Fitting an antibody to a YHS domain-containing protein

How does an antibody grip a surface that is both greasy and charged? This site on a YHS domain-containing protein set leucines and isoleucines, which favor burial, beside arginines, a lysine and acidic residues, which need water or a polar partner.

The target sequence was: MAEPEFDGKCAFALSLGPASKAPAGKPQHSLEIDGKTYYFFGAVPKLLFRLIPGSRERADRRWAAR

The starting antibody Fv was: VH: EVQLVQSGAEVKKPGESLKISCQAFGYTFTEYWMEWIRQMPGQGLEWIGLIIPSESETNYNENFKGQATLSADKSSSTAYLQWSSLKASDTAMYFCARDSGRYGTRDNIEYWGQGTMVTVSS VL: DVVMTQTPLSLPVTPGEPASISCTSGQSLVYGFDDTYLHWYLQKPGQSPKLLIYKVSNRASGVPDRFSGSGSGTDFTLKISRVEAEDVGVYFCSQNEGTSATFGQGTKLEIK

Co-folded model of the target and the binder:
């Protein structure tokens, strides 16, 4: 059972700003990539995360810098 | 080896519709995105849109909303481009192309189909 | 939509000589994040475009090291250190920083 990345914070929000301002994601809005699970606060943030290149890398960087 | 095989050339009249197929080989169809691009004769490339086959979600160039429709059949690993009410200015080579991004985020257009020539003339 | 402008549009080159193609975006491409999503494609005569360089400077698999890419912000360059006959075709730059994608007009490289 995979724990969500970013302590369950919305991955798209984290890709746009600091971890302290990222809202909680919801399990029903999730994405699994390479065995890692990401949560989103809605369907639109999930879609934008997928469409906008580099979103995963930006979220990872901001999480590491928290 | 990644390969995208498109349906054959078509000759159409203005007002007719179009449906082009693009069958994917050599990778798991639902793990990658399919993008569509056209090239008018002697001119550059124009992005039409993309589809995420696993969820049948689409995103279109605003100039083509209402004309282009993208779809996918996961069981046959085939993507489709439909175009309604063709005009002479829609004469072009139409390409499908796989994005290199996997599942999560879009990356760059990497592997292209052979193209489908569509000629629209009266 | 971000307009991509290529120069020159036609590039006749003597075999063995260098070549350079410029691509200018109408807006600064976002490079302050990890990568800048600016790519180069080569469409050889009678063929589909093929990826040559991705994310400014990374050569795609099988691309010879005589091809290199550079640039940032609005100005990007593709260089061929020594042009060979097999390099003829149309070169396109493209960007997909947002939810869409745009391409330059193309540069036709010819052997003179």
């Amino acid at each position: 059972m995979a724990e969500p990345e970013f302590d369950g914070k919305c991955a798209f929000a984290l890709s746009l700003g600091p971890a302290s301002k990222a809202p909680a994601g919801k399990p029903q809005h999730s994405l699994e990539i390479d065995g890692k699970t990401y949560y989103f606060f809605g369907a639109v943030p999930k879609l934008l995360f997928r469409l906008i290149p580099g979103s995963r890398e930006r979220a990872d960087r901001r999480w590491a810098a928290r | 080896e990644v390969q995208l095989v498109q349906s054959g050339a078509e000759v159409k009249k203005p007002g007719e519709s179009l449906k082009i197929s693009c069958q994917a080989f050599g990778y798991t169809f639902t793990e990658y995105w399919m993008e569509w691009i056209r090239q008018m004769p002697g001119q550059g490339l124009e992005w039409i849109g993309l589809i995420i086959p696993s969820e049948s979600e689409t995103n279109y160039n605003e100039n083509f909303k209402g004309q282009a429709t993208l779809s996918a059949d996961k069981s046959s690993s085939t993507a489709y481009l439909q175009w309604s009410s063709l005009k002479a200015s829609d004469t072009a080579m139409y390409f499908c192309a796989r994005d290199s991004g996997r599942y999560g985020t879009r990356d760059n257009i990497e592997y292209w189909g052979q193209g489908t020539m569509v000629t629209v003339s009266s | 939509d971000v307009v991509m402008t290529q120069t020159p549009l036609s590039l006749p080159v003597t075999p063995g000589e260098p070549a350079s193609i410029s691509c200018t975006s109408g807006q600064s491409l976002v490079y302050g994040f990890d990568d800048t999503y600016l790519h180069w494609y080569l469409q050889k005569p009678g063929q589909s475009p093929k990826l040559l360089i991705y994310k400014v400077s990374n050569r795609a698999s099988g691309v010879p090291d005589r091809f290199s890419g550079s640039g940032s912000g609005t100005d990007f360059t593709l260089k061929i250190s020594r042009v060979e006959a097999e390099d003829v075709g149309v070169y396109f730059c493209s960007q997909n920083e947002g939810t869409s994608a745009t391409f330059g007009q193309g540069t036709k490289l010819e052997i003179k």

All structures and outcomes here were computed, and none was checked by experiment. Binder residues are marked HC or LC for heavy or light chain, unmarked residues belong to the target, and numbering is sequential along each chain.

Initially, the heavy chain gathered around R50 and L51 on a target helix, while the light chain covered the following loop and reached R61. Each step was compared with the parent sequence, the best design up to that point.

We began with HC Y103G in CDR-H3, where the tyrosine lay against I33 and its backbone hydrogen-bonded to R50. Our model suggested enhanced recognition, and the substitution was kept. Glycine only grazed R50, but HC T105 now met that arginine, so the loop may have gained freedom to settle.

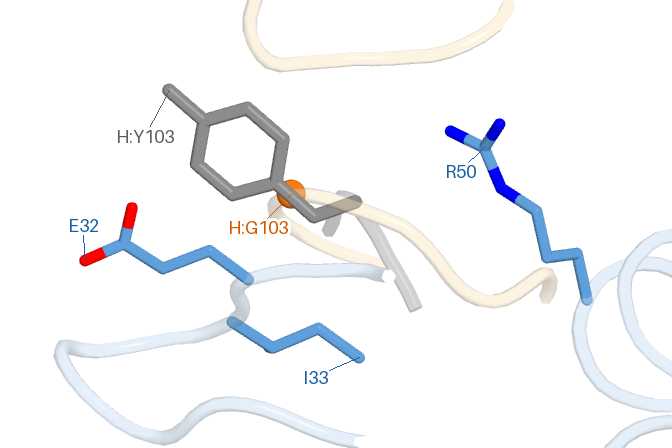
HC Y103G is shown near E32, I33 and R50, with the old side chain gray, the new orange and target residues blue. These views use one predicted model apiece and draw its polar contacts as dashes; some don't hold up in repeat predictions, and the text doesn't count them.

LC T99Y replaced a CDR-L3 threonine resting on L51 and I52. The predicted outcome was a greatly destabilized complex, and threonine stayed. The antibody could not be placed reliably, perhaps because the ring was too bulky here.

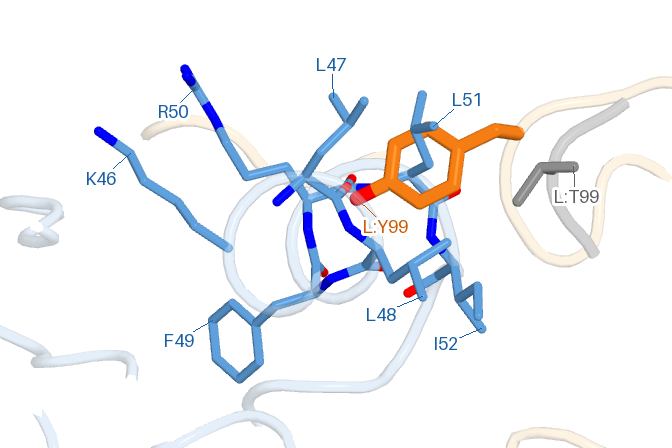
LC T99Y is overlaid on the parent pose near L51 and I52.

Next came HC G104R with LC Y37V. The glycine's backbone had hydrogen-bonded to R50, and the CDR-L1 tyrosine had covered P53 and G54. Introducing both was predicted to lower binding sharply, and neither was kept. With no dependable structure, the blame could not be divided.

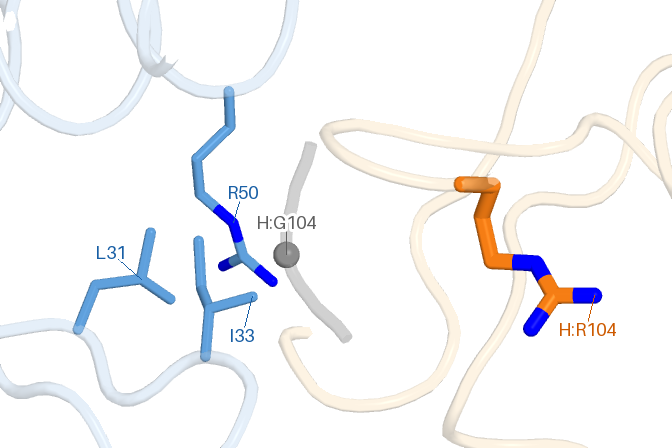
HC G104R is overlaid on the parent pose near L31, I33 and R50.

HC G104P with LC Y37Q revisited those same contacts. Our model suggested hindered recognition, so the parent sequence stood. The binding geometry was uncertain, although proline cannot donate a backbone hydrogen bond and glutamine offers no ring to P53.

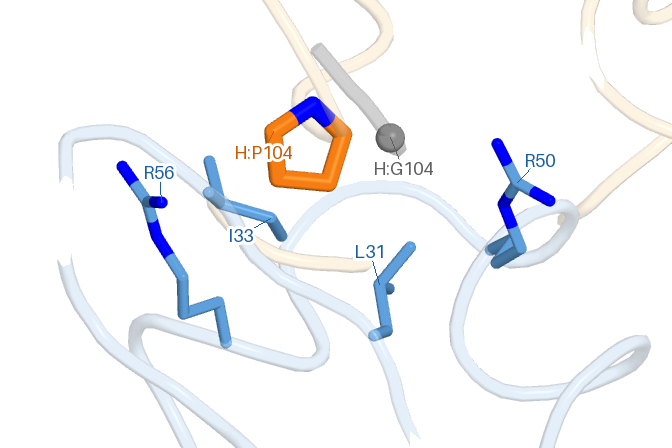
HC G104P is overlaid on the parent pose near I33, R50 and R56.

HC E55L with LC Y37F changed a CDR-H2 glutamate paired with R50 and the tyrosine over P53 and G54. The computed outcome was a far less stable complex, and both were dropped. No trustworthy arrangement emerged; losing either the charge or the hydroxyl could have mattered.

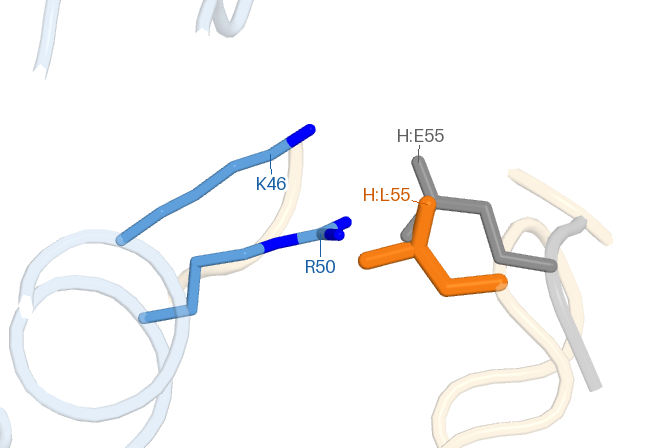
HC E55L is overlaid on the parent pose near K46 and R50.

LC Y37L then altered the contact with P53 and G54 alone. Introducing leucine was predicted to lower binding greatly, and tyrosine remained. Placement was again unreliable, suggesting that a branched aliphatic group could not replace the flat phenol against this loop.

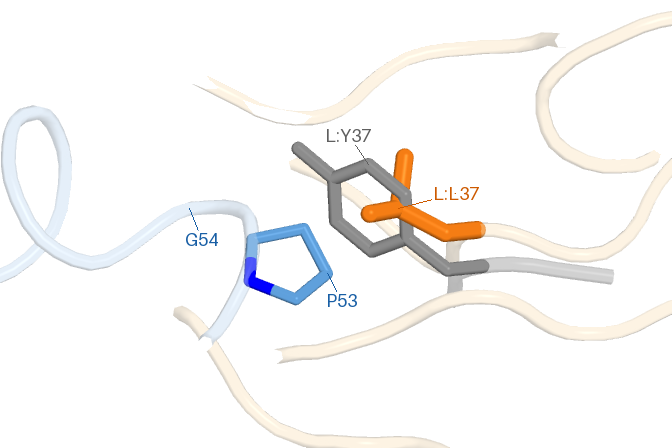
LC Y37L is overlaid on the parent pose near P53 and G54.

HC S54D in CDR-H2 and LC D35N in CDR-L1 changed two residues without steady target contacts. Our model suggested greatly enhanced recognition, and both entered the parent sequence. HC D54 formed a salt bridge with R50, and LC N35 hydrogen-bonded to target E57. HC E55 paired with K46, and HC W33 gained contacts with L47 and the R50 backbone, while HC T105 left R50. Adding an acid near arginine and removing one near glutamate plausibly improved the charge match, though neither was tested alone.

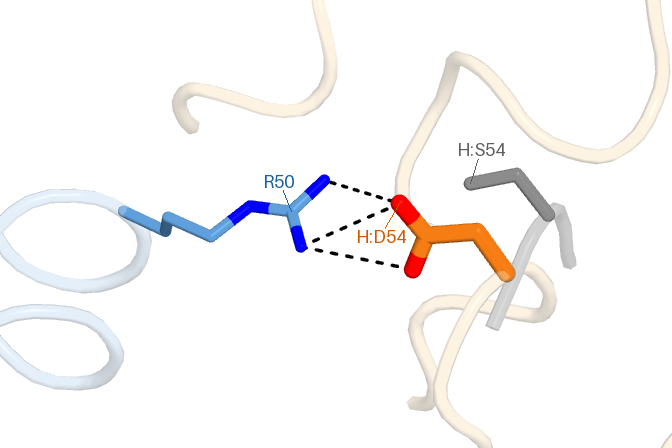
HC S54D is shown beside R50.

LC Y31D replaced a CDR-L1 tyrosine leaning on R58. The predicted outcome was strong destabilization, and the variant was set aside. Aspartate made a salt bridge with R58, while HC W33 lost L47. In this background, the ion pair apparently did not repay the lost packing.

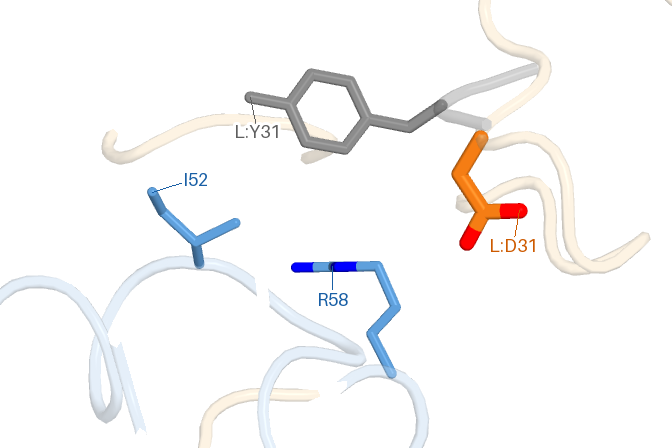
LC Y31D is shown near I52 and R58.

The following step combined HC W33F, HC E110D and LC Y31D. The CDR-H1 tryptophan had touched L47, R50 and L51 and hydrogen-bonded to the R50 backbone; the CDR-H3 glutamate had no steady partner, and the tyrosine met R58. Introducing all three was predicted to raise binding, and they were carried forward. HC F33 retained only R50 packing, neither aspartate held a steady contact, and HC T105 regained R50. These contacts did not readily explain the gain, but a substitution costly alone was evidently acceptable in company.

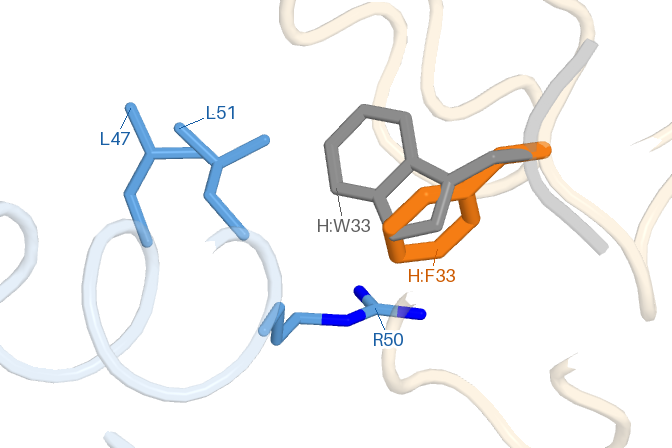
HC W33F is shown near L47, R50 and L51.

HC D54E lengthened the acid paired with R50. Our model suggested essentially unaffected recognition, so aspartate stayed. Glutamate preserved the salt bridge, implying that charge mattered more than reach.

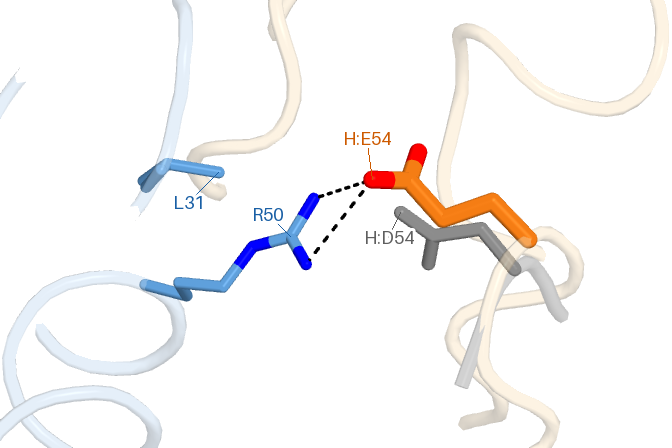
HC D54E is shown near L31 and R50.

LC G32D changed a CDR-L1 glycine with no lasting target contact. The computed outcome was a similarly stable complex, and glycine was retained. Aspartate touched R58, but HC R102 lost a salt bridge with target D34, possibly an even trade.

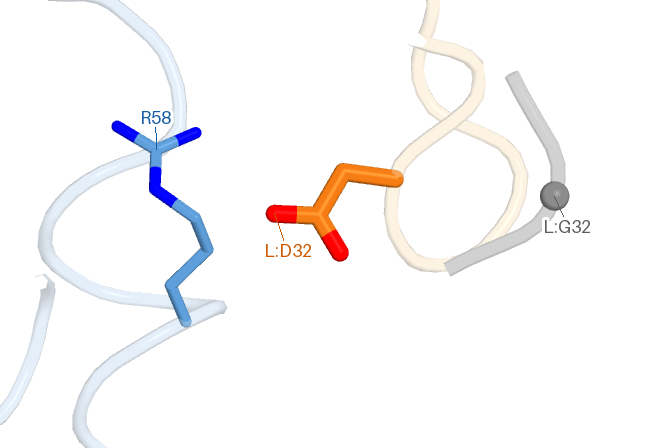
LC G32D is shown near R58, with the parent overlaid on the new pose.

HC I52M, HC N59F and HC G104E came together. The first two positions, in CDR-H2, had touched R50 and L51 respectively, and the glycine backbone had bonded to R50. Introducing them was predicted to lower binding, and none was kept. Methionine spread across L47, R50 and L51 while the other two contacts survived, leaving the decline unexplained.

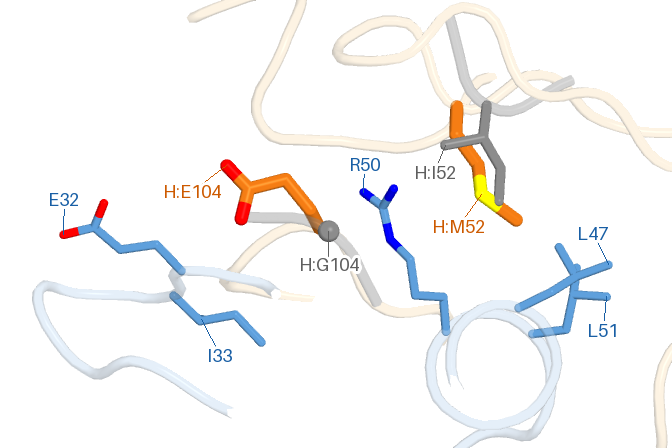
HC I52M and HC G104E are shown near E32, I33, L47, R50 and L51.

LC D34F replaced a CDR-L1 aspartate that touched R58 and paired with R61. Our model suggested little effect on recognition, and the parent sequence stood. The ring lay against target E57, R58 and R61, so broader packing may have offset the missing salt bridge.

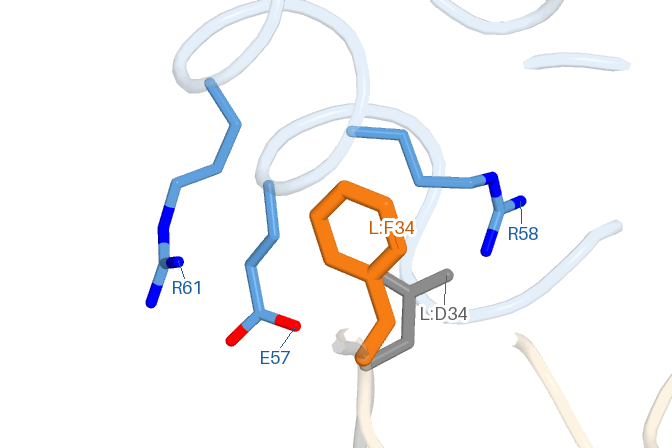
LC D34F is shown near target E57, R58 and R61.

Then came HC G103N, HC T105W and LC T99S. The glycine had brushed L31, E32 and I33, HC T105 had met F49 and R50, and LC T99 had covered L51 and I52. The predicted outcome was destabilization, and all were discarded. Asparagine hydrogen-bonded to target D34 and tryptophan additionally reached L31, I33, Y38 and R56, while HC F33 gained L51. However, serine lost I52, HC E57 left L47, and HC R102 lost target D34. The new contacts may have displaced more useful ones.

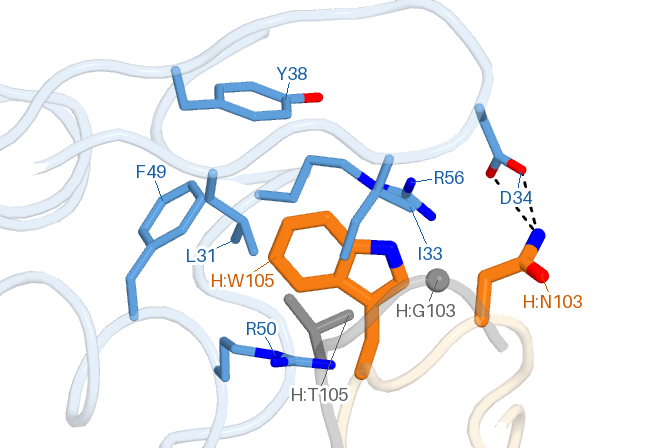
HC T105W and HC G103N are shown near target I33, D34, Y38, F49 and R50.

HC D107G removed a CDR-H3 side chain at a position skimming P53. Introducing glycine was predicted to leave binding about intact, and it was not adopted. The faint contact persisted, although HC T105 lost R50, so the acid probably contributed little.

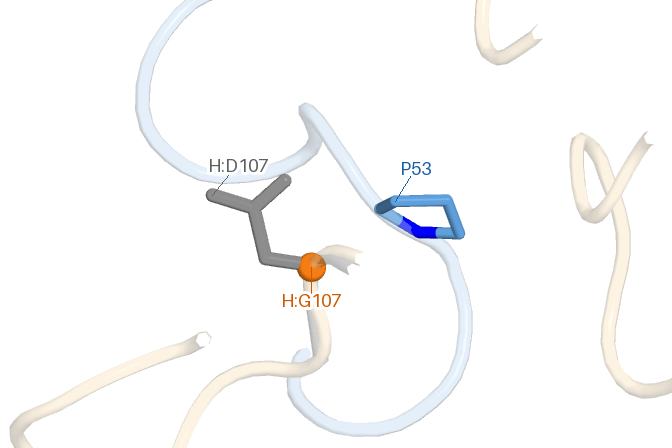
HC D107G is shown beside P53.

HC G103R, HC R106G and LC D34N changed the glycine near L31, E32 and I33, an arginine that touched L51 and bonded backbone to backbone with R50, and the aspartate at R58 and R61. Our model suggested severely hindered recognition, and the parent sequence remained. No reliable complex emerged; crowding, lost packing or lost charge could each have contributed.

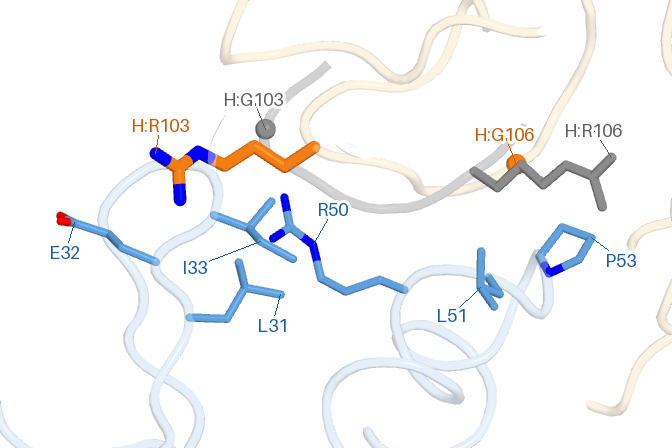
HC G103R and HC R106G are overlaid on the parent pose near I33, R50, L51 and P53.

The best design overall carried HC W33F, HC S54D, HC Y103G, HC E110D, LC Y31D and LC D35N. It had a confidently modelled interface and was predicted to bind far better than the start.

Its sequence was: VH: EVQLVQSGAEVKKPGESLKISCQAFGYTFTEYFMEWIRQMPGQGLEWIGLIIPDESETNYNENFKGQATLSADKSSSTAYLQWSSLKASDTAMYFCARDSGRGGTRDNIDYWGQGTMVTVSS VL: DVVMTQTPLSLPVTPGEPASISCTSGQSLVDGFDNTYLHWYLQKPGQSPKLLIYKVSNRASGVPDRFSGSGSGTDFTLKISRVEAEDVGVYFCSQNEGTSATFGQGTKLEIK

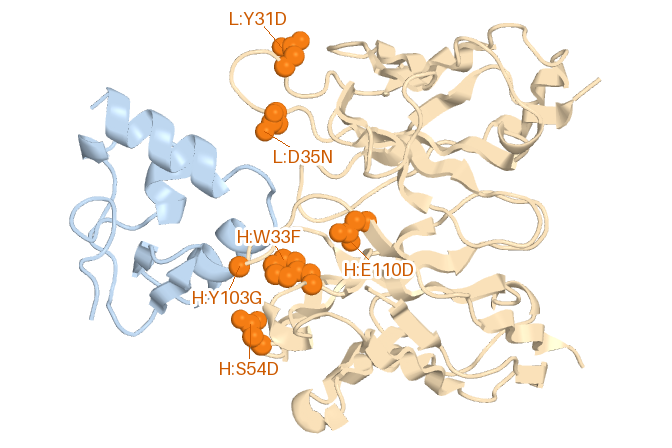
The final complex is shown with the target pale blue, the binder pale orange and the substituted side chains as orange spheres.

What, then, did this target want? The predictions favored surrounding R50 with an acid of either length at HC 54, packing from HC F33, HC I52 and HC T105, and backbone hydrogen bonds from HC G104 and HC R106, with glycine preferred to tyrosine at HC 103. Beside it, HC L50, HC N59 and a compact LC T99 covered L51, and LC Y37 lay over P53 and G54. Around the edge, HC E55 met K46, HC R102 met target D34, and neutral LC N35 accompanied the largest gain, while LC 34 accepted an acid or an aromatic ring.

The predictions argued against tyrosine at LC 99 and against replacing LC Y37. Changes at HC G104 also fared poorly, though only combinations were tried. Above all, an added salt bridge or a larger contact patch did not guarantee better predicted binding, so each substitution had to be judged alongside its neighbors.